The target is a lipoprotein, or possibly one domain of it.

Target sequence: MKHRYAMLLVLLLMTGCATSPQAPEPRELAMAAPPEQTLREVVGLLMEEGYVIRRADADQGRVEAVLARWPGYRVEVMVTPEGQGSRTSLTATRSGRPLPPHTLDPLLAELQRRVGLAPR

Starting minibinder sequence: DESFEDLNVELVKALKKGEDKKIVFYLKKIKKLLSEKEIKEFEKAMKLFIKSNPSMQEKEKILKKVLQ

Modelled complex:
Amino acid sequence: MKHRYAMLLVLLLMTGCATSPQAPEPRELAMAAPPEQTLREVVGLLMEEGYVIRRADADQGRVEAVLARWPGYRVEVMVTPEGQGSRTSLTATRSGRPLPPHTLDPLLAELQRRVGLAPR
Amino acid sequence: DESFEDLNVELVKALKKGEDKKIVFYLKKIKKLLSEKEIKEFEKAMKLFIKSNPSMQEKEKILKKVLQ
Repeated sequence: MKHRYAMLLVLLLMTGCATSPQAPEPRELAMAAPPEQTLREVVGLLMEEGYVIRRADADQGRVEAVLARWPGYRVEVMVTPEGQGSRTSLTATRSGRPLPPHTLDPLLAELQRRVGLAPR
Repeated sequence: DESFEDLNVELVKALKKGEDKKIVFYLKKIKKLLSEKEIKEFEKAMKLFIKSNPSMQEKEKILKKVLQ
């Protein structure tokens, strides 16, 4: 009897852990442009695509933006120095829920076209 | 009944076309909607957008004048 209840408790704990919300996975890309130029291109592209910038911190290389139309994506971008270029990290949510990482791949592809991939 | 988001989109269009009267018009409307804190964040973002396109550099003066 006690052995059966202990096994049930273990199963409940394991299933409980499996239902934890998944953290958003950032998309990271190395860019050929230095961080200041990359940040300007990020802000420029986001605004051209209909995003409203909620915060732009050039010292930290951080941008927060919200798409002004349905479905109202919230995007956070971090741009940091990396060698002669920069590294861009993007995460996105909708209504407080993380999006699949590929959802904004067209946006990232356009950014890569503007600033180029980092040389090897 | 114009939202900040709609006005921001129209402002970006006016900046890309270099339409100074429309730039002033939309900036004044946005200024009326935003708190002083929000105006500071908005101006920082708009400066970065303007700097992303060298042909817009002169528009920074309009931005500063209207939002001050």

All structures and outcomes here are computed rather than measured, each effect being judged by comparing predicted interfaces.

The first step makes the substitution Glu41→Gly in helix 3 of the binder, where the glutamate grazes the target's Arg54, Arg55 and Ala56. Predicted affinity falls sharply, and the starting design remains the incumbent, the best design so far. The variant cannot be placed on the target with confidence. Since the original contacts are light, the cost may lie partly in glycine's tendency to destabilize a helix.

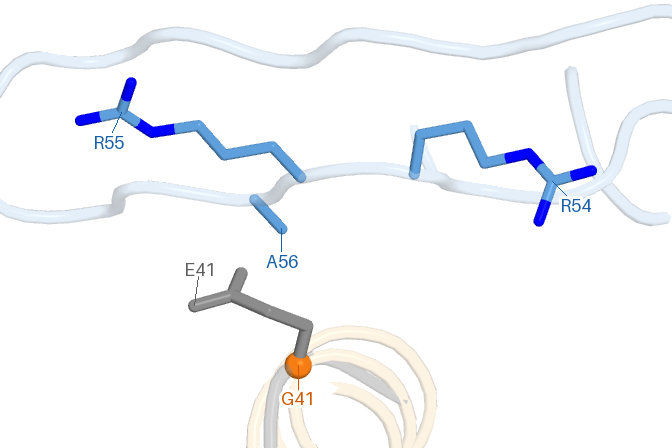
Glu41→Gly, overlaid on the earlier pose near target Arg54, Arg55 and Ala56, with the old side chain gray, the new one orange and target residues blue. The close-ups each come from a single predicted structure, whose polar contacts are dashed; the text counts only contacts that most of the models share.

The next step combines Glu5→Asp/Lys16→Arg in helix 1. Binder Glu5 rests against target Val52 and Ala68 and forms a salt bridge with Arg54, while Lys16 lies against target Glu48. The pair is predicted to bind much more weakly and is discarded. No reliable binding arrangement emerges. Both substitutions preserve charge, which suggests that side-chain length or shape matters, although the responsible position cannot be identified.

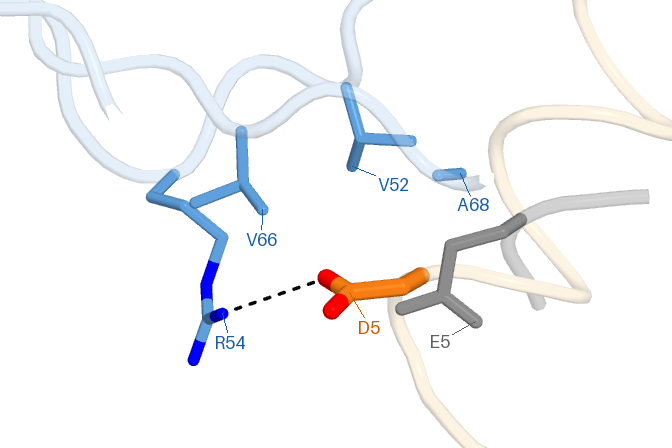
Glu5→Asp, with target Val52, Arg54, Val66 and Ala68.

Ile39→Val/Leu48→Ile alters helix 3, where Ile39 has no persistent contact with the target and Leu48 touches target Val43. Predicted affinity rises, and both substitutions are carried forward. Val39 still lacks a steady partner, but Ile48 meets target Leu39, Val43 and Ala58. The binder also shifts: its Glu5 exchanges target Val52 and Arg54 for contact with Gly50 and a salt bridge to Arg69, and its Asn8 leaves target Val52 and hydrogen-bonds to the backbone of Met47. Isoleucine plausibly fits the hydrophobic patch better, though neither substitution is tested alone.

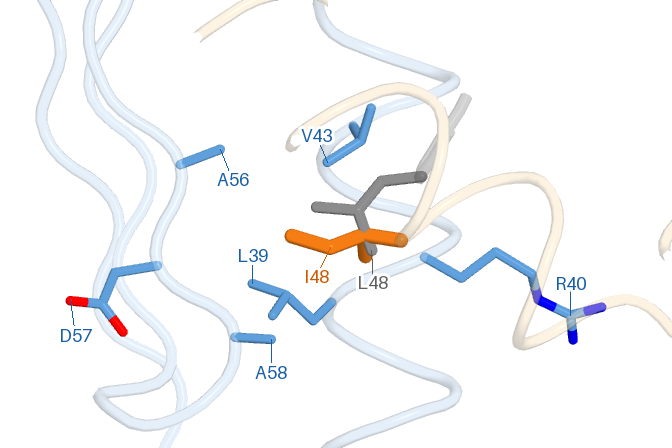
Leu48→Ile, among target residues including Leu39, Val43 and Ala58.

Ile48→Lys then replaces the side chain that lies against target Leu39, Val43 and Ala58. By the model, this variant is far less likely to bind, so isoleucine stays. The complex is no longer predicted with confidence, probably because burying a charged amine among nonpolar side chains strips it of water without compensation.

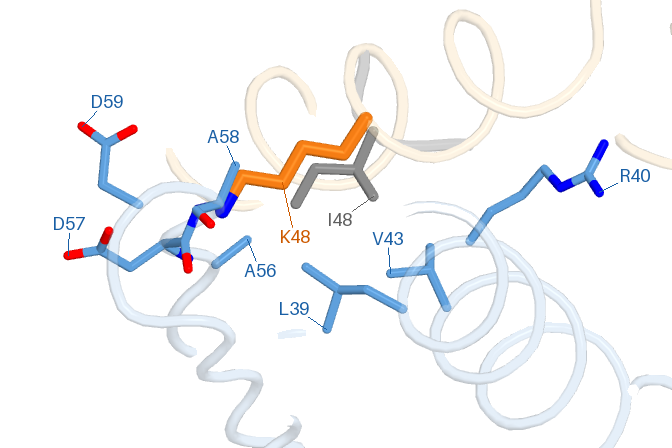
Ile48→Lys, overlaid on the earlier pose near target Leu39, Val43 and Ala58.

Glu5→Tyr/Ser52→Lys changes two separate sites. Binder Glu5 now contacts target Glu49 and Gly50 and pairs with Arg69, while Ser52, in the loop after helix 3, touches target Arg40. The combination is predicted to impair binding severely and is dropped. The model finds no dependable placement for it. Loss of the salt bridge, the bulk of tyrosine and a positive charge brought near Arg40 could each contribute.

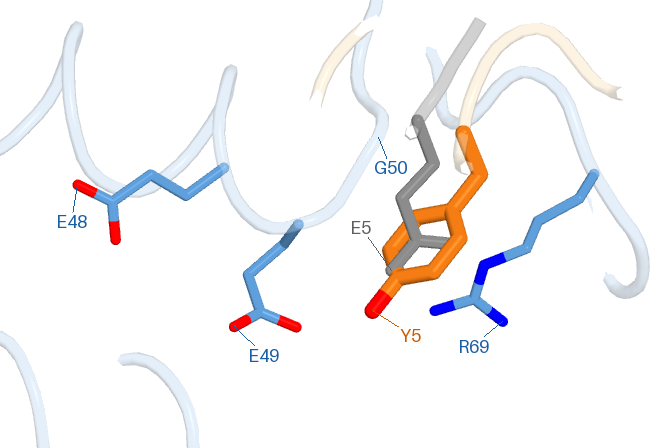
Glu5→Tyr, with target Glu48, Glu49, Gly50 and Arg69.

Glu5→Gln neutralizes the same binder residue, between target Glu49, Gly50 and Arg69, while preserving its length. The variant is predicted to bind more tightly and becomes the incumbent. Gln5 keeps the contacts with Glu49 and Gly50 and hydrogen-bonds to both Arg69 and the backbone of target Glu48. Elsewhere, binder Phe4 gains contact with target Gly50 and binder Ala45 with target Val43, while Lys44 loses a hydrogen bond to the target's Ala56 backbone. An amide can both donate and accept hydrogen bonds, which probably suits this site of mixed charge.

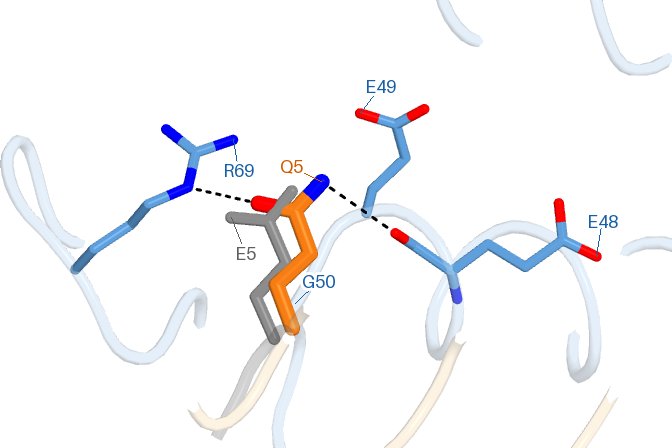
Glu5→Gln, beside target Glu48, Glu49, Gly50 and Arg69.

In helix 3, Phe49→Val removes an aromatic ring that lies over target Gly44. Predicted affinity rises, and valine is adopted. Val49 touches target Val43, which binder Ala45 relinquishes. Binder Asn8 adds a hydrogen bond to the backbone of target Tyr51, and Glu38 comes against target Arg54. The benefit may come from these wider adjustments more than from valine's own contact.

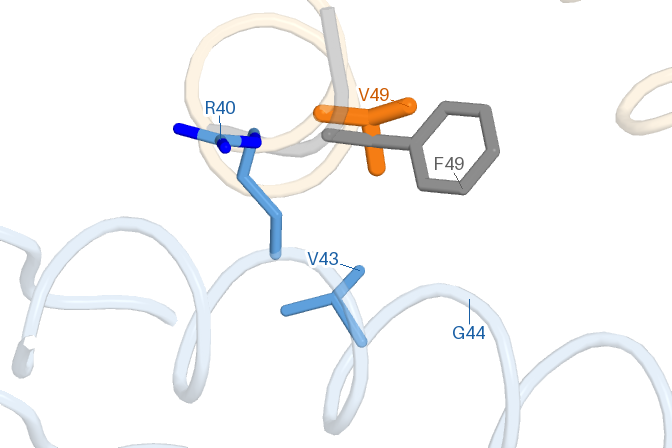
Phe49→Val, with target Arg40, Val43 and Gly44.

Ser52→Asp changes the loop serine, which at this stage both touches and hydrogen-bonds to target Arg40. The substitution is predicted to improve binding and is retained. Asp52, however, only brushes target Glu36 and Arg40, so the contacts do not explain the gain. Longer-range attraction to the arginine is one possibility.

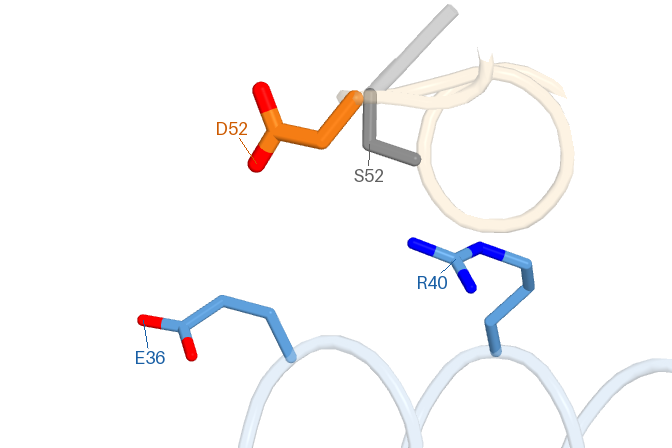
Ser52→Asp, near target Glu36 and Arg40.

The following step, Lys16→Gln/Leu34→Asn, involves two marginal contacts: Lys16 in helix 1 with target Glu48, and Leu34, in the loop before helix 3, with target Val52. Predicted affinity falls steeply, and the incumbent stands. No trustworthy complex is obtained. Removing a positive charge near Glu48 and making a hydrophobic loop residue polar are both plausible causes, which this step cannot separate.

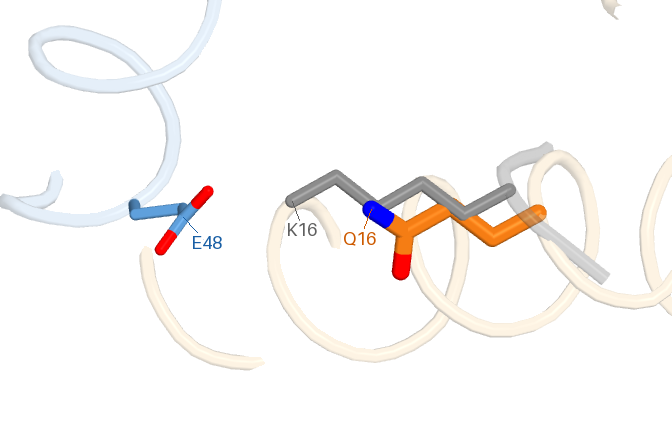
Lys16→Gln, overlaid on the earlier pose beside target Glu48.

Gln5→Glu/Asp52→Ser restores two starting residues. Binder Gln5 touches target Glu49 and Gly50 and hydrogen-bonds to Arg69 and the Glu48 backbone, whereas Asp52 skims target Glu36 and Arg40. The variant is predicted to bind far more weakly and is set aside. Glu5 recovers its salt bridge with Arg69 but lacks the backbone bond and places a negative charge close to Glu49; Ser52 hardly reaches Arg40. The result agrees with the earlier gains at both positions, without apportioning the loss.

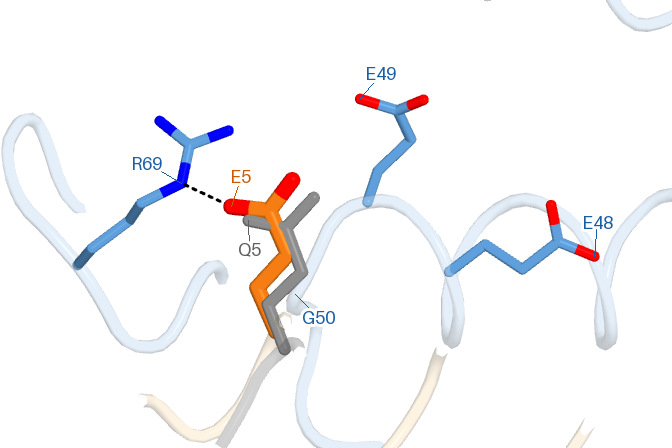
Gln5→Glu, with target Glu48, Glu49, Gly50 and Arg69.

Glu38→Pro/Val49→Ile returns to helix 3. Binder Glu38 lies against target Val52 and forms a salt bridge with Arg54, and Val49 contacts target Val43. The model makes binding much less likely, and neither substitution is kept. The binder's placement becomes uncertain. Proline removes the salt bridge and may distort the helix, but a contribution from the larger isoleucine cannot be excluded.

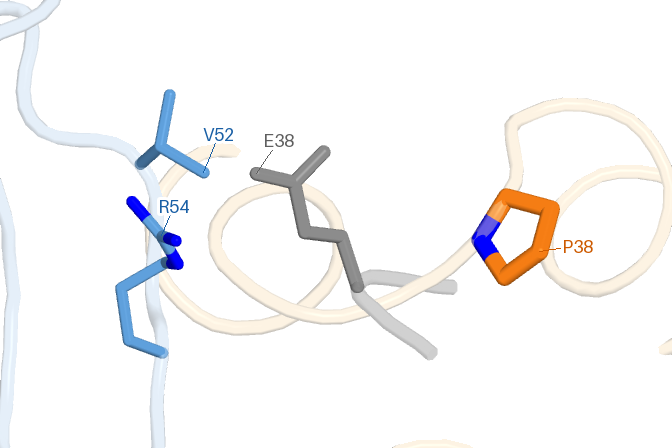
Glu38→Pro, overlaid on the earlier pose near target Val52 and Arg54.

Gln5→Tyr/Lys51→Gln replaces the glutamine that links target Glu48 and Arg69, together with a loop lysine whose backbone hydrogen-bonds to target Arg40. A large fall in predicted affinity leaves the incumbent in place. Tyr5 leans on target Glu49, Gly50 and Arg69 but makes neither of glutamine's hydrogen bonds. Gln51 merely grazes target Glu36, and binder Glu38 loses contact with target Val52. The loss of polar interactions at either site could account for the decline.

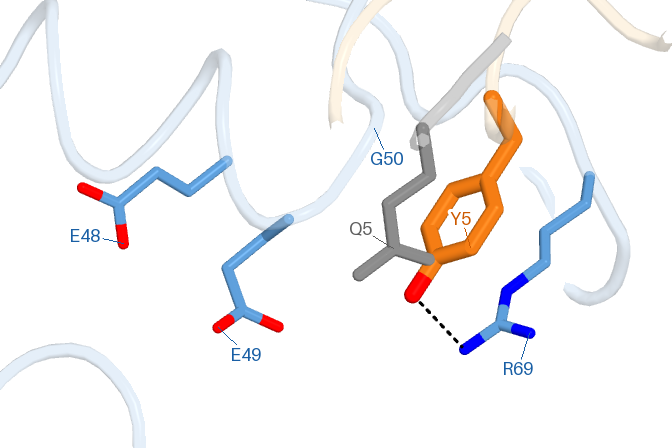
Gln5→Tyr, beside target Glu48, Glu49, Gly50 and Arg69.

Leu34→Asn is next made alone, at the loop position that lightly touches target Val52. It is predicted to impair binding greatly and is rejected. Asn34 has no lasting target contact. Although binder Lys44 gains contact with target Ala56, Phe4 loses target Gly50 and Ala68, and Gln5 loses its bond to the target's Glu48 backbone. Leucine may therefore help to position helix 1, and its loss could be enough to explain the earlier result with Lys16→Gln/Leu34→Asn.

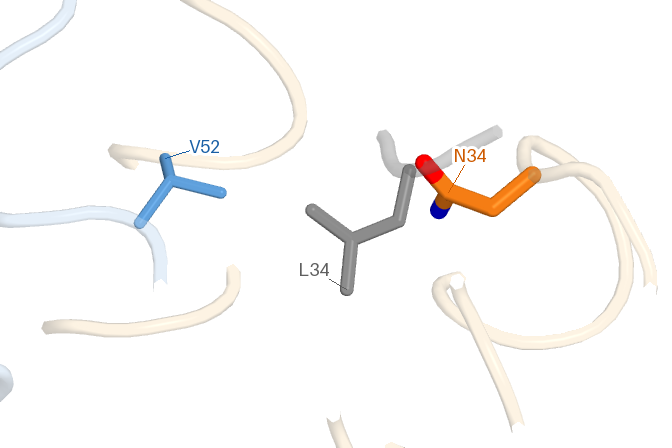
Leu34→Asn, with target Val52.

Gln5→Glu, also on its own, exchanges the amide bonded to target Arg69 and the Glu48 backbone for a carboxylate. This variant is predicted to bind much more weakly, so glutamine remains. Glu5 forms the Arg69 salt bridge but loses the backbone bond and sits near the like charge of target Glu49. Binder Phe4 gains contact with target Tyr51, while Asn8 loses its bond to that residue's backbone. The salt bridge apparently cannot offset the repulsion and the missing hydrogen-bond donor.

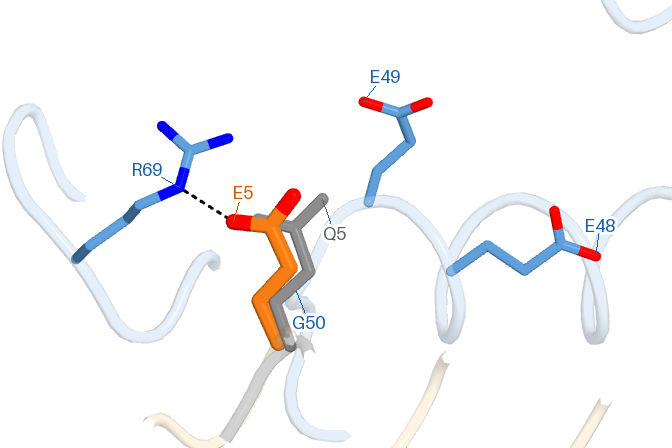
Gln5→Glu, among target Glu48, Glu49, Gly50 and Arg69.

Val49→Phe/Glu58→Asp changes the valine touching target Val43 and a helix 4 glutamate with no consistent target contact. Predicted affinity rises, and the pair enters the incumbent. Phe49 lies against target Arg40 and Gly44, while Asp58 likewise has no regular partner. Binder Lys44 gains contact with target Ala56, and Ala45 regains target Val43. Because the opposite substitution at position 49 was favored earlier, the preference may depend on context, such as the intervening Ser52→Asp, or the gain may come indirectly from Asp58.

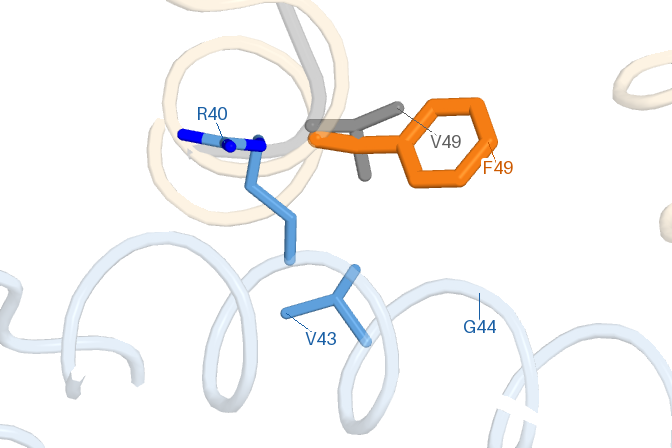
Val49→Phe, with target Arg40, Val43 and Gly44.

Asn8→Leu replaces a helix 1 residue that touches target Met47 and hydrogen-bonds to the backbones of Met47 and Tyr51. By the model, the variant is far less likely to bind, and asparagine is kept. No well-defined complex results. Leucine is similar in size, but its side chain cannot form hydrogen bonds, which probably leaves these backbone groups without a partner.

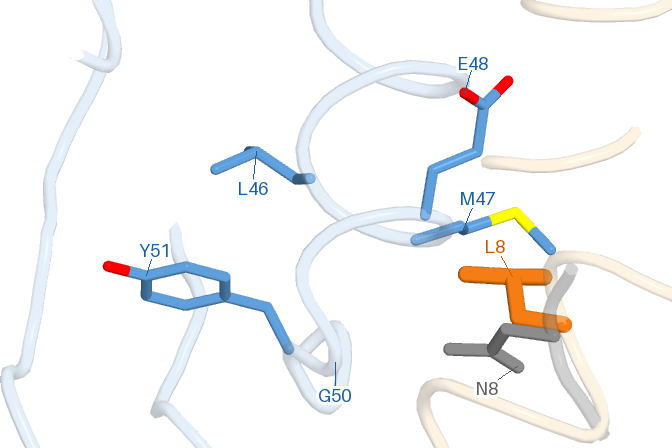
Asn8→Leu, overlaid on the earlier pose near target residues including Met47 and Tyr51.

The best design overall carries Glu5→Gln/Ile39→Val/Leu48→Ile/Ser52→Asp/Glu58→Asp, with position 49 back at phenylalanine. It is predicted to bind much more tightly than the starting design, through a confidently modelled interface.

Final sequence: DESFQDLNVELVKALKKGEDKKIVFYLKKIKKLLSEKEVKEFEKAMKIFIKDNPSMQDKEKILKKVLQ

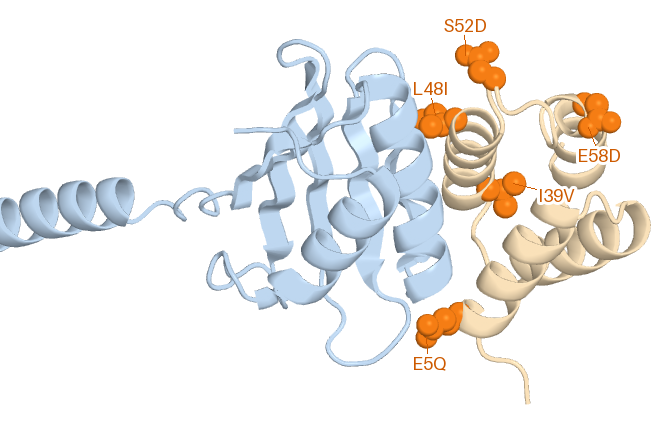
The final complex, with the target pale blue, the binder pale orange and the side chains that differ from the start as orange spheres.

The predictions favor a binder that combines neutral hydrogen-bonding groups on helix 1 with hydrophobic packing from helix 3. Glutamine at position 5 and asparagine at position 8 engage the target backbone at Met47, Glu48 and Tyr51, with Gln5 also reaching Arg69, and the neighboring Phe4 covers target Gly50, Val52 and Ala68. On helix 3, Ile48 fits against target Leu39, Val43 and Ala58, Ala45 meets target Val43 and Ile53, and Phe42 and Met46 contact target Met47. Binder Glu38 and Glu41 supply acidic side chains beside target Arg54 and Arg55. Position 49 accepts phenylalanine or valine, with no consistent preference, and in the loops the model favors Leu34 and Asp52 despite their sparse contacts.

The predictions disfavor glutamate at binder position 5, leucine at 8, asparagine at 34, glycine at 41 and lysine at 48. Aspartate or tyrosine at position 5 and proline at 38 also appear best avoided, although they are seen only in paired substitutions.